The target is a stress-response A/B barrel domain-containing protein from the flowering-plant group Pentapetalae. The site considered here is mostly helical, and the binder is a nanobody, numbered sequentially along its chain rather than by an antibody scheme.

Target sequence: MEEAKGVVKHVLLAKFKEGTAQDQIDQLIKDYANLVNLIEPMKSFQWGKNVSIENLHQDFTHIFESTFESTEGVAEYVAHPAHVEYANLFLANLEKVLVIDYKPTTKVSNNQNDTTDRLQTLSSLYNCRISCKALEFIFTITSSFKAADVCVPKPTESLIFKSCSASSKSPMASS

Starting nanobody: QVQLQESGGGLVQAGGSLRLSCAASGNDSDLGAFGWYRQAPGKEREFVAAIFTNGSAAYADSVKGRFTISRDNAKNTVYLQMNSLKPEDTAVYYCASGLGLYWGQGTQVTVSS

Backbone model:
């Protein structure tokens, strides 16, 4: 009866500026985690260092994940004064950053969703390996290069729709 | 465990000033970020200010320019200097640690017109 409420994952990949002291990084991470208790829509926080071995990580060293109950919650978080001030502080210490917000697919699982161009869009994207190099830059959170393998539809891949064109007719179920 | 004790509230005329204090007892390494919140009768608790471990501070728009949050790490104490007070600032003010569910009991601020 109850649908699972929407969940929005806020994913931030970071590389700190060269020479940033480890204790400075630790303090930044502690303050990031503390936002959970200062900003009501932010429901959870976890982070880790990149342990990828496939050299597709674009030199990002850290990943930070936060959970929200809705896109409205993310908007409230982004505008929250504590977040605004923290983001200025945090970003000033980064060489680069990539942020992706996505809704995990929970369960609408009939494959008869909007059929207008679903079949072709999904398959076309995955048959365009050469064109998917630009998408590799966007897909850093998947950590795997095989763009054909990664182009199976996930909510986090919203930008790949238009960059590849190839023959294909239908979305593939799991293979 | 961390305990928070607010003090410094009281009655003040509009345009006046008060300084609130929040003393933390417990483990110093757990002081992290702090926040001040307030709740007026019949309203939801609202964010007022926060201070991070490096001293950077954030403020709600309604208090920016009038309130200043600061911290004294040697005393494990966070302060809220409230200037140019308005009747709309009347509320119970709470200190909160960013490290968990620690909230103080609150201190009443009443601003008479």
């Amino acid at each position: 009866m109850e649908e699972a409420k929407g969940v929005v994952k806020h994913v931030l990949l970071a590389k700190f500026k060269e020479g940033t002291a480890q204790d400075q990084i630790d303090q930044l991470i502690k303050d990031y985690a503390n936002l959970v208790n200062l900003i009501e829509p932010m429901k959870s926080f976890q982070w880790g260092k990149n342990v990828s071995i496939e050299n597709l990580h674009q030199d990002f060293t850290h990943i930070f994940e936060s959970t929200f109950e809705s896109t409205e919650g993310v908007a409230e978080y982004v505008a929250h004064p504590a977040h605004v001030e923290y983001a200025n502080l945090f970003l000033a210490n980064l060489e680069k950053v990539l942020v992706i917000d996505y809704k995990p697919t929970t369960k609408v699982s009939n494959n008869q969703n909007d059929t207008t161009d679903r079949l072709q869009t999904l398959s076309s994207l995955y048959n365009c390996r050469i064109s998917c190099k630009a998408l590799e830059f966007i897909f850093t959170i998947t950590s795997s290069f095989k763009a054909a393998d990664v182009c199976v539809p996930k909510p986090t891949e919203s930008l790949i729709f238009k960059s590849c064109s190839a023959s294909s007719k239908s979305p593939m179920a799991s293979s | 465990q961390v305990q928070l004790q607010e003090s410094g509230g009281g009655l003040v005329q509009a345009g006046g000033s008060l300084r609130l204090s929040c003393a933390a007892s417990g483990n110093d390494s757990d002081l992290g970020a702090f926040g001040w919140y307030r709740q007026a009768p019949g309203k939801e608790r609202e964010f007022v200010a926060a201070i991070f471990t490096n001293g950077s501070a954030a403020y709600a728009d309604s208090v920016k320019g009038r309130f200043t949050i600061s911290r004294d790490n040697a005393k494990n104490t966070v302060y809220l200097q409230m200037n140019s007070l308005k009747p709309e600032d009347t509320a119970v003010y709470y200190c909160a640690s960013g490290l968990g569910l620690y909230w103080g009991q609150g201190t009443q601020v009443t601003v008479s017109s």

One side of the site runs from target Gln27 to Ile39 and the other from His80 to Leu89. Initially the nanobody's CDR2 spans both, CDR1 meets target Asn34, CDR3 meets target Asn37, and framework residues Tyr37 and Phe47 flank the loops. All structures and binding outcomes here are computed, and none has been tested by experiment.

The opening variant is p.Ser29Thr+p.Thr53Ser+p.Leu99Ala. Binder Ser29 has no lasting contact, Thr53 hydrogen-bonds to target Gln27 and Asp31, and Leu99 grazes target Lys30, Asn34 and Asn37. In terms of predicted binding, the variant improves on the start, and it becomes the running best. Thr29 remains unengaged, while Ser53 keeps the bonds to Asp31 and rests against Gln27. Ala99 gains a backbone hydrogen bond to target Asn34, and binder Ala50 meets target Leu38. Smaller side chains may allow a closer approach, but no single swap can be credited.

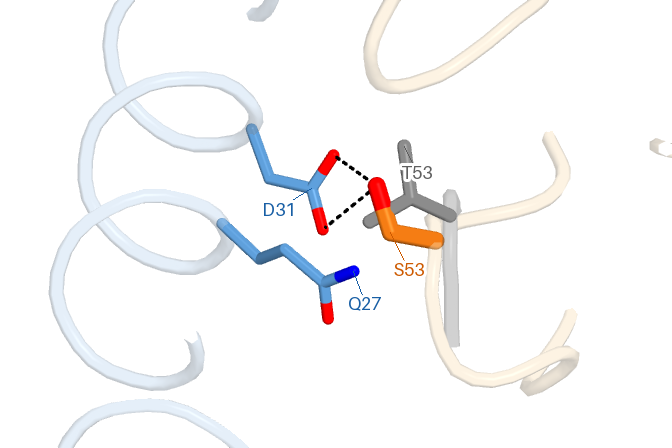
The p.Thr53Ser swap, with the old side chain in gray, the new one in orange, and target Gln27 and Asp31 in blue. Throughout, dashed lines are the polar contacts of just the one model drawn; the description keeps to bonds found in a majority of the models.

In p.Gly35Phe+p.Ala58His+p.Gly98Tyr, three small binder residues receive rings. Gly35 skims target Leu38, Ala58 lies against target Pro81 and Glu85, and the Gly98 backbone bonds to target Asn37. The model indicates severely impaired binding. No reliable complex emerges, plausibly because at least one ring lacks room.

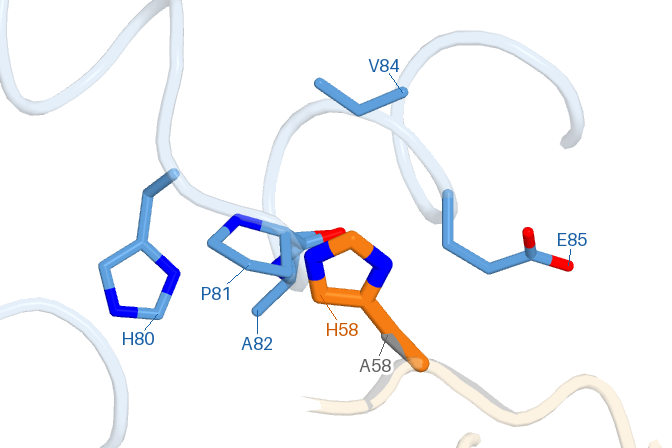
The p.Ala58His swap laid onto the earlier pose, with target His80, Pro81, Ala82, Val84 and Glu85.

The swap p.Leu101Ile reshapes a CDR3 side chain that leans on target Asn37. With it in place, predicted binding stays about level, and leucine is retained. Isoleucine only brushes Asn37, suggesting that this contact contributes little.

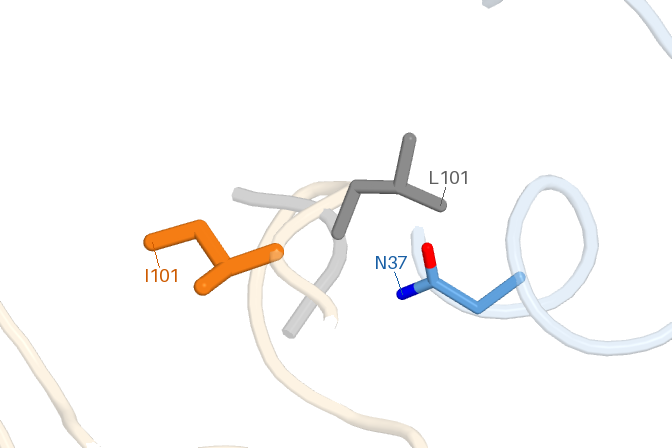
The p.Leu101Ile swap beside target Asn37.

The variant p.Phe52Gln+p.Ala58Asn+p.Gly98Tyr alters Ala58 and Gly98 again, together with binder Phe52, whose ring nestles among target Asp31, Leu35, Ala82, Glu85 and Tyr86. If these swaps are applied, binding is expected to drop sharply. The nanobody cannot be placed with confidence. Loss of the ring and crowding at the small positions are both possible causes.

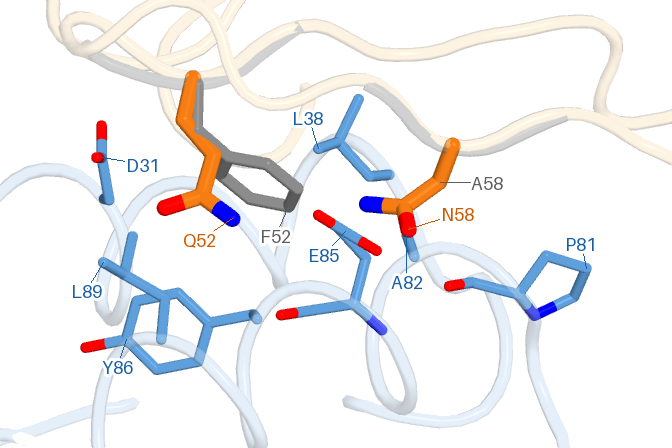
The p.Phe52Gln and p.Ala58Asn swaps laid onto the earlier pose, with target Asp31, Leu38, Pro81, Ala82, Glu85, Tyr86 and Leu89.

The swap p.Gly100Lys adds a long, positive side chain at a CDR3 position without persistent target contact. In this variant, predicted recognition of the target is far better, and Lys100 is carried forward. Yet the lysine only grazes target Asn37. Binder Asp30 and Ala33 also lose backbone bonds to target Lys30 and Asp31, respectively, and Ala50 leaves target Leu38. The contacts do not explain the gain, although replacing glycine might steady the loop.

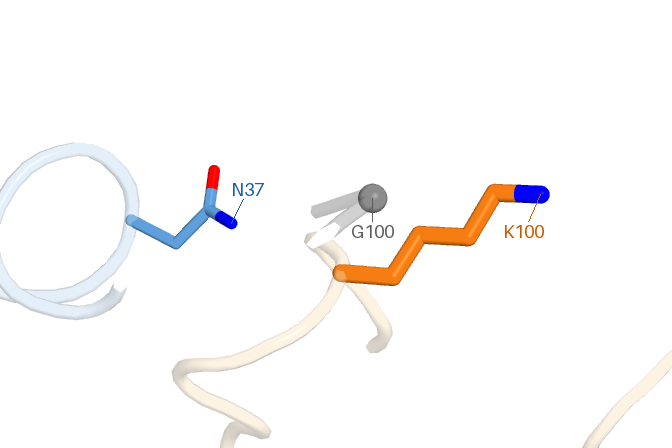
The p.Gly100Lys swap beside target Asn37.

The swap p.Gly98Pro acts alone on a binder residue whose backbone now bonds to both target Asn34 and Asn37. The calculation suggests much poorer binding. Proline rests against Asn34, both bonds disappear, and the pose shifts. Lacking an amide hydrogen and restricting the backbone, proline probably cannot reproduce glycine's close fit against these polar side chains.

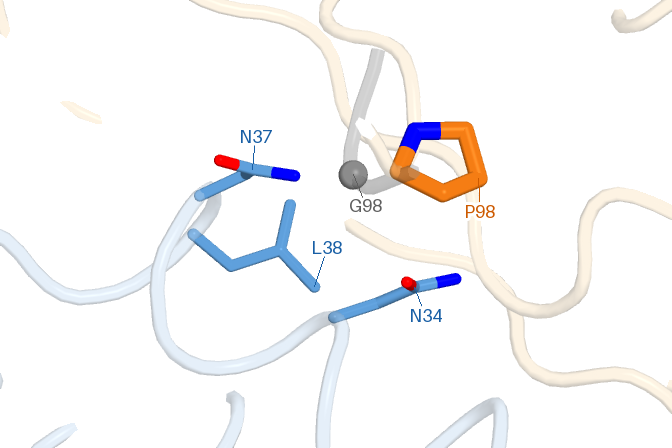
The p.Gly98Pro swap with target Asn34, Asn37 and Leu38.

In CDR2, p.Asn54Gly removes a side chain in only marginal contact with target Asp31 and Leu89. For predicted binding, this is a step forward, and Gly54 joins the running best. Glycine merely skims target Gln27, so the benefit may come from an easier turn in the loop rather than a new interaction.

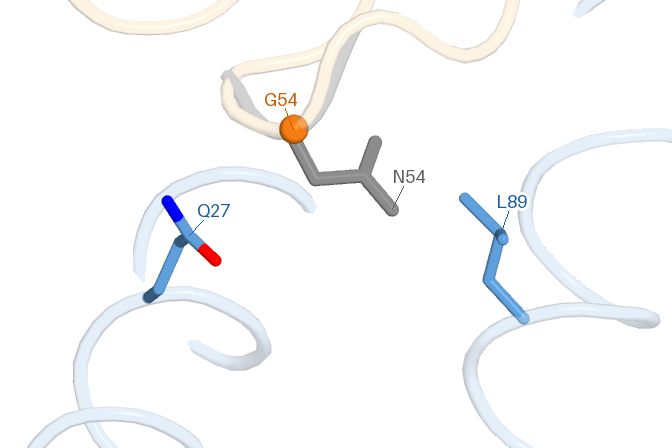
The p.Asn54Gly swap with target Gln27 and Leu89.

The variant p.Phe34Leu+p.Phe52Trp+p.Ser53Arg combines a CDR1 swap with two enlargements in CDR2. Binder Phe34 brushes target Leu38, Phe52 bridges the two sides of the site, and Ser53 bonds to target Asp31. The model reports greatly weakened binding. In a different pose, Leu34 has no stable contact, Trp52 keeps the phenylalanine's partners except target Leu35, and Arg53 gives up Asp31 to graze Leu38. Added bulk may displace CDR2, though the swaps cannot be separated.

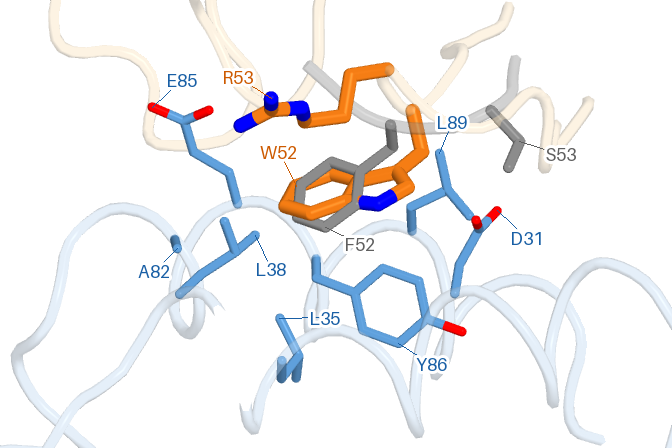
The p.Phe52Trp and p.Ser53Arg swaps with target Asp31, Leu35, Leu38, Ala82, Glu85, Tyr86 and Leu89.

The swap p.Ala33Ser adds a hydroxyl to a CDR1 residue that sits against target Asn34 and bonds to it through the backbone. With serine in place, computed binding falls steeply. Ser33 still touches and hydrogen-bonds to Asn34, and binder Ser56 gains a bond to target Glu85, but the backbone bonds from binder positions 33 and 98 to Asn34 are gone. The hydroxyl may disturb an arrangement that Asn34 already satisfies well.

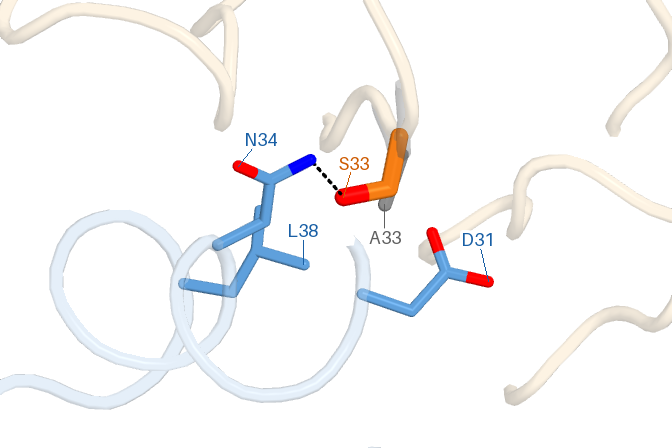
The p.Ala33Ser swap with target Asp31, Asn34 and Leu38.

The swap p.Ser56Pro concerns a CDR2 serine lying against target Glu85 and Leu89. If it is applied, binding is predicted to go down. Proline loses Glu85 and scarcely reaches Leu89, perhaps because its rigid ring prevents the loop from following the helix surface.

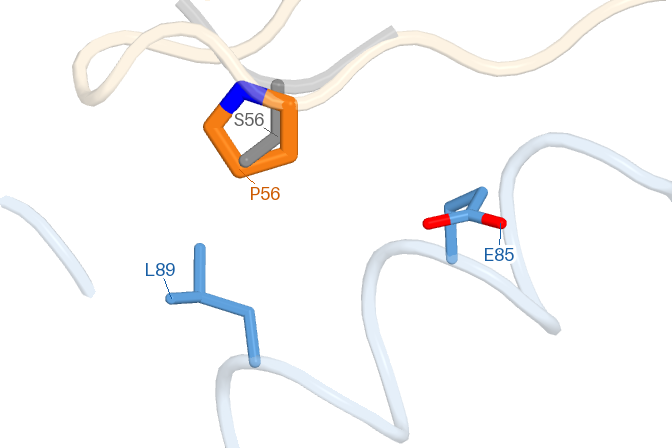
The p.Ser56Pro swap with target Glu85 and Leu89.

The swap p.Phe52Ile puts a branched aliphatic group in place of the binder ring that reaches target Leu35 and Tyr86. In this variant, modelled recognition is far poorer. No dependable pose is found. Because the swap stands alone, it implies that hydrophobicity is insufficient and that the ring's flat shape and reach matter.

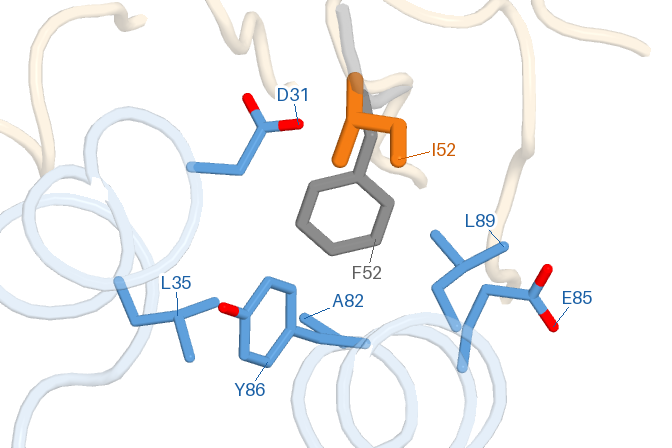
The p.Phe52Ile swap laid onto the earlier pose, with target Asp31, Leu35, Ala82, Glu85, Tyr86 and Leu89.

With p.Ser53Asn, an amide replaces the binder hydroxyl that bonds to target Asp31, beside target Gln27. The prediction points to much weaker binding. Asn53 keeps the Gln27 contact and the backbone bond to Asp31 but loses the side-chain bond, while binder Asp30 gains packing against target Lys30. A short hydroxyl, which both serine and the original threonine supply, seems best placed to meet the carboxylate.

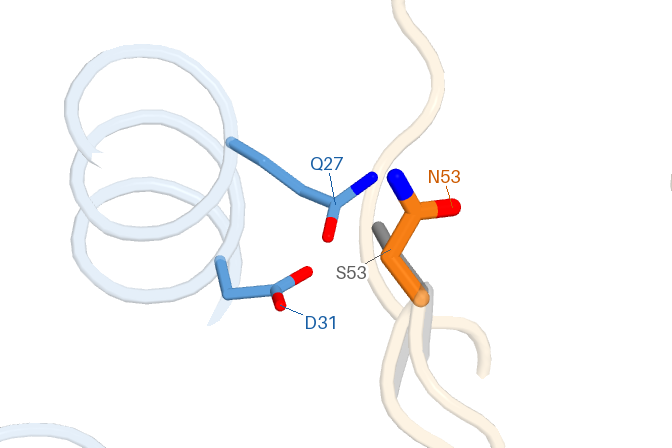
The p.Ser53Asn swap with target Gln27 and Asp31.

The swap p.Asp30Tyr replaces a CDR1 aspartate that forms a salt bridge with target Lys30. In terms of predicted binding, it is a step backward. Tyrosine lies against the lysine without matching its charge. Binder Ala33 and Gly98 also lose their backbone bonds to target Asn34, although Ala99 gains one. The cost may reflect both the missing charge pair and this rearrangement.

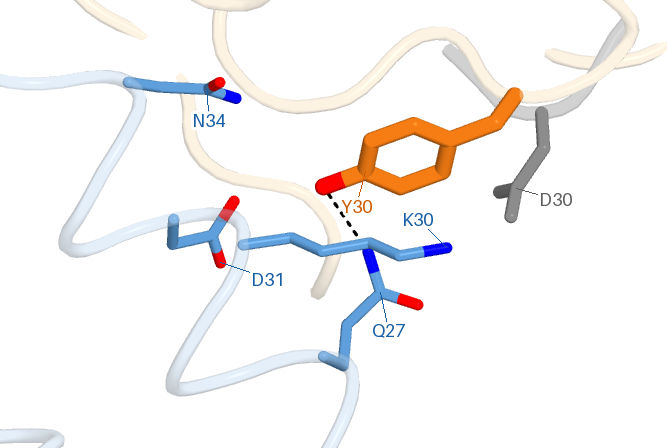
The p.Asp30Tyr swap with target Gln27, Lys30, Asp31 and Asn34.

The variant p.Phe52His+p.Tyr59Phe+p.Gly98Tyr alters the binder's central ring, a tyrosine that skims target Pro81, and the glycine bonded to target Asn34 and Asn37. The model predicts badly impaired binding. It settles on no convincing complex. Histidine is smaller and more polar than phenylalanine, and Tyr98 may crowd the asparagines, but neither effect is isolated.

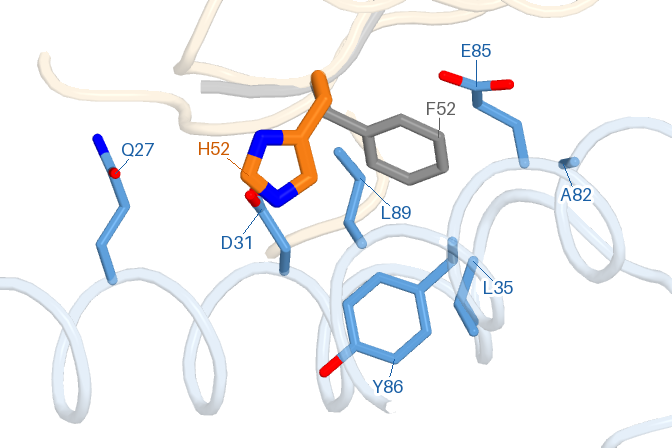
The p.Phe52His swap laid onto the earlier pose, with target Gln27, Asp31, Leu35, Ala82, Glu85, Tyr86 and Leu89.

The swap p.Leu101Asp introduces a charge where binder leucine rests against target Asn37. With it in place, computed binding holds roughly steady, and the running best keeps leucine. Aspartate, like isoleucine, makes only glancing contact. Tolerance of such different side chains suggests a peripheral position.

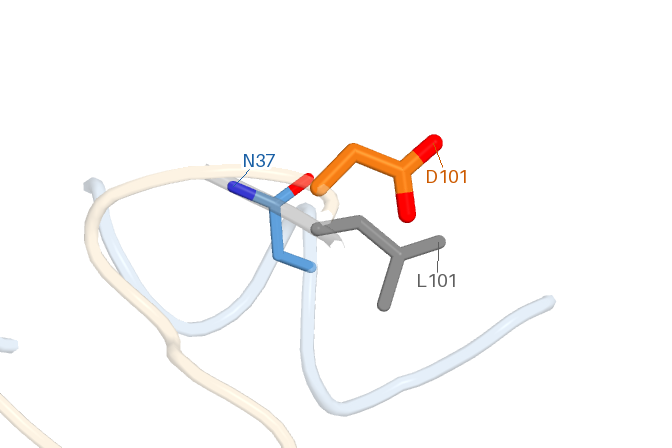
The p.Leu101Asp swap beside target Asn37.

In p.Ala58Gly+p.Ser97Asp+p.Gly98Asp, the binder loses the methyl facing target Pro81 and Glu85. It gains acids at Ser97, which grazes target Asn37, and at Gly98, which bonds to both target asparagines. If these swaps are made, binding is expected to decline greatly. No trustworthy arrangement results. Burying charge against the helix could be costly, as could losing the methyl.

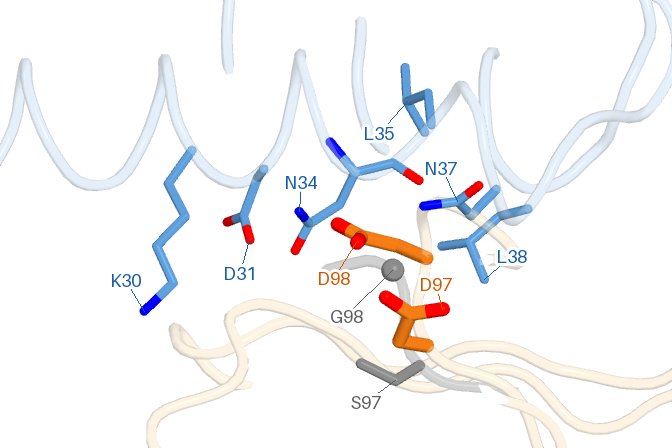
The p.Gly98Asp and p.Ser97Asp swaps laid onto the earlier pose, with target Lys30, Asp31, Asn34, Leu35, Asn37 and Leu38.

The swap p.Ser56Lys puts a positive charge where binder serine contacts target Glu85 and Leu89. In this variant, predicted recognition is much poorer. Lysine forms a salt bridge with Glu85, but the serine's packing against both residues disappears. As with proline, losing that close fit may be the cause, and an exposed charge pair apparently cannot compensate.

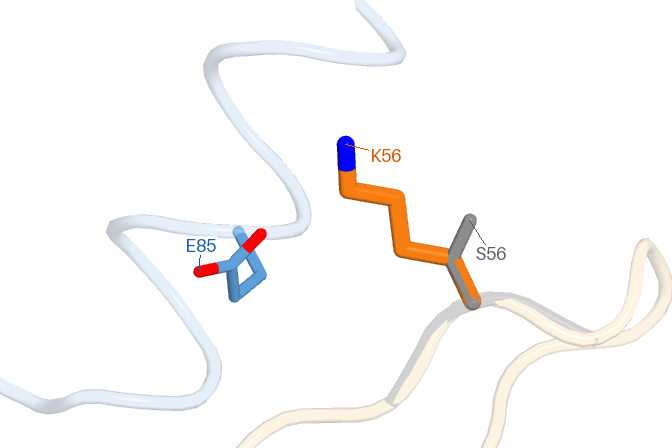
The p.Ser56Lys swap beside target Glu85, with the old binder laid onto the new pose.

The swap p.Ser97Ala removes the hydroxyl from a CDR3 residue that only brushes target Asn37. The calculation suggests poorer binding. Alanine keeps that faint contact, while binder Ala33 gains a backbone bond to target Asp31, Ala50 meets target Leu38, and Ser56 bonds to target Glu85. These additions leave the decline unexplained, though the hydroxyl may support the loop internally.

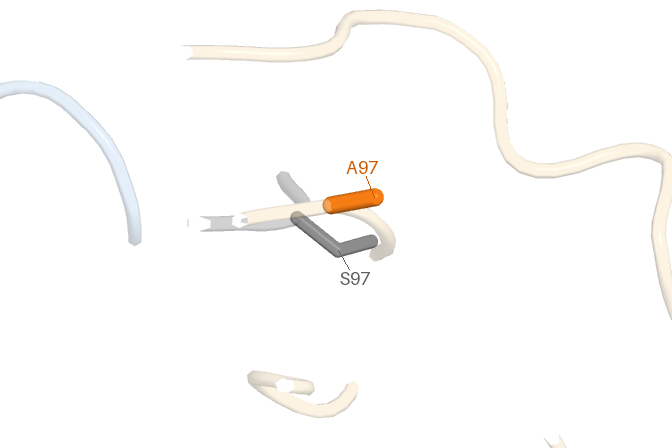
The p.Ser97Ala swap, with no target residue close enough to be drawn.

The best design overall is therefore p.Ser29Thr+p.Thr53Ser+p.Asn54Gly+p.Leu99Ala+p.Gly100Lys. It has a confidently modelled interface and is predicted to bind far better than the starting nanobody.

Final nanobody: QVQLQESGGGLVQAGGSLRLSCAASGNDTDLGAFGWYRQAPGKEREFVAAIFSGGSAAYADSVKGRFTISRDNAKNTVYLQMNSLKPEDTAVYYCASGAKLYWGQGTQVTVSS

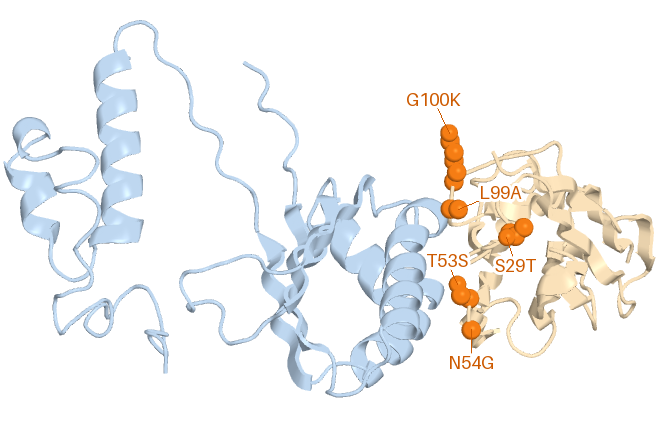
The whole final complex, with the target in pale blue, the binder in pale orange, and side chains that differ from the start as orange spheres.

Against this target, the predictions favor a phenylalanine at binder position 52, seated among target Asp31, Leu35, Ala82, Glu85 and Tyr86, with small residues around it. Ser53 offers a hydroxyl to target Asp31, Ser56 fits against target Glu85 and Leu89, and Ala58, never varied alone, covers target Pro81. Binder Ala33 and Gly98 bring their backbones to target Asn34, with Gly98 also reaching Asn37, and an acid at binder position 30 pairs with target Lys30. Framework Tyr37 and Phe47, which are untested, meet target Leu38 and His80 to Ala82, respectively.

The predictions also favor Gly54, Ser97 and Lys100 in the binder despite their slight contacts, whereas position 101 is permissive. They argue against substituting Phe52 or Gly98, enlarging the closely fitted small residues, and trading backbone hydrogen bonds or snug packing for a new side-chain bond or salt bridge.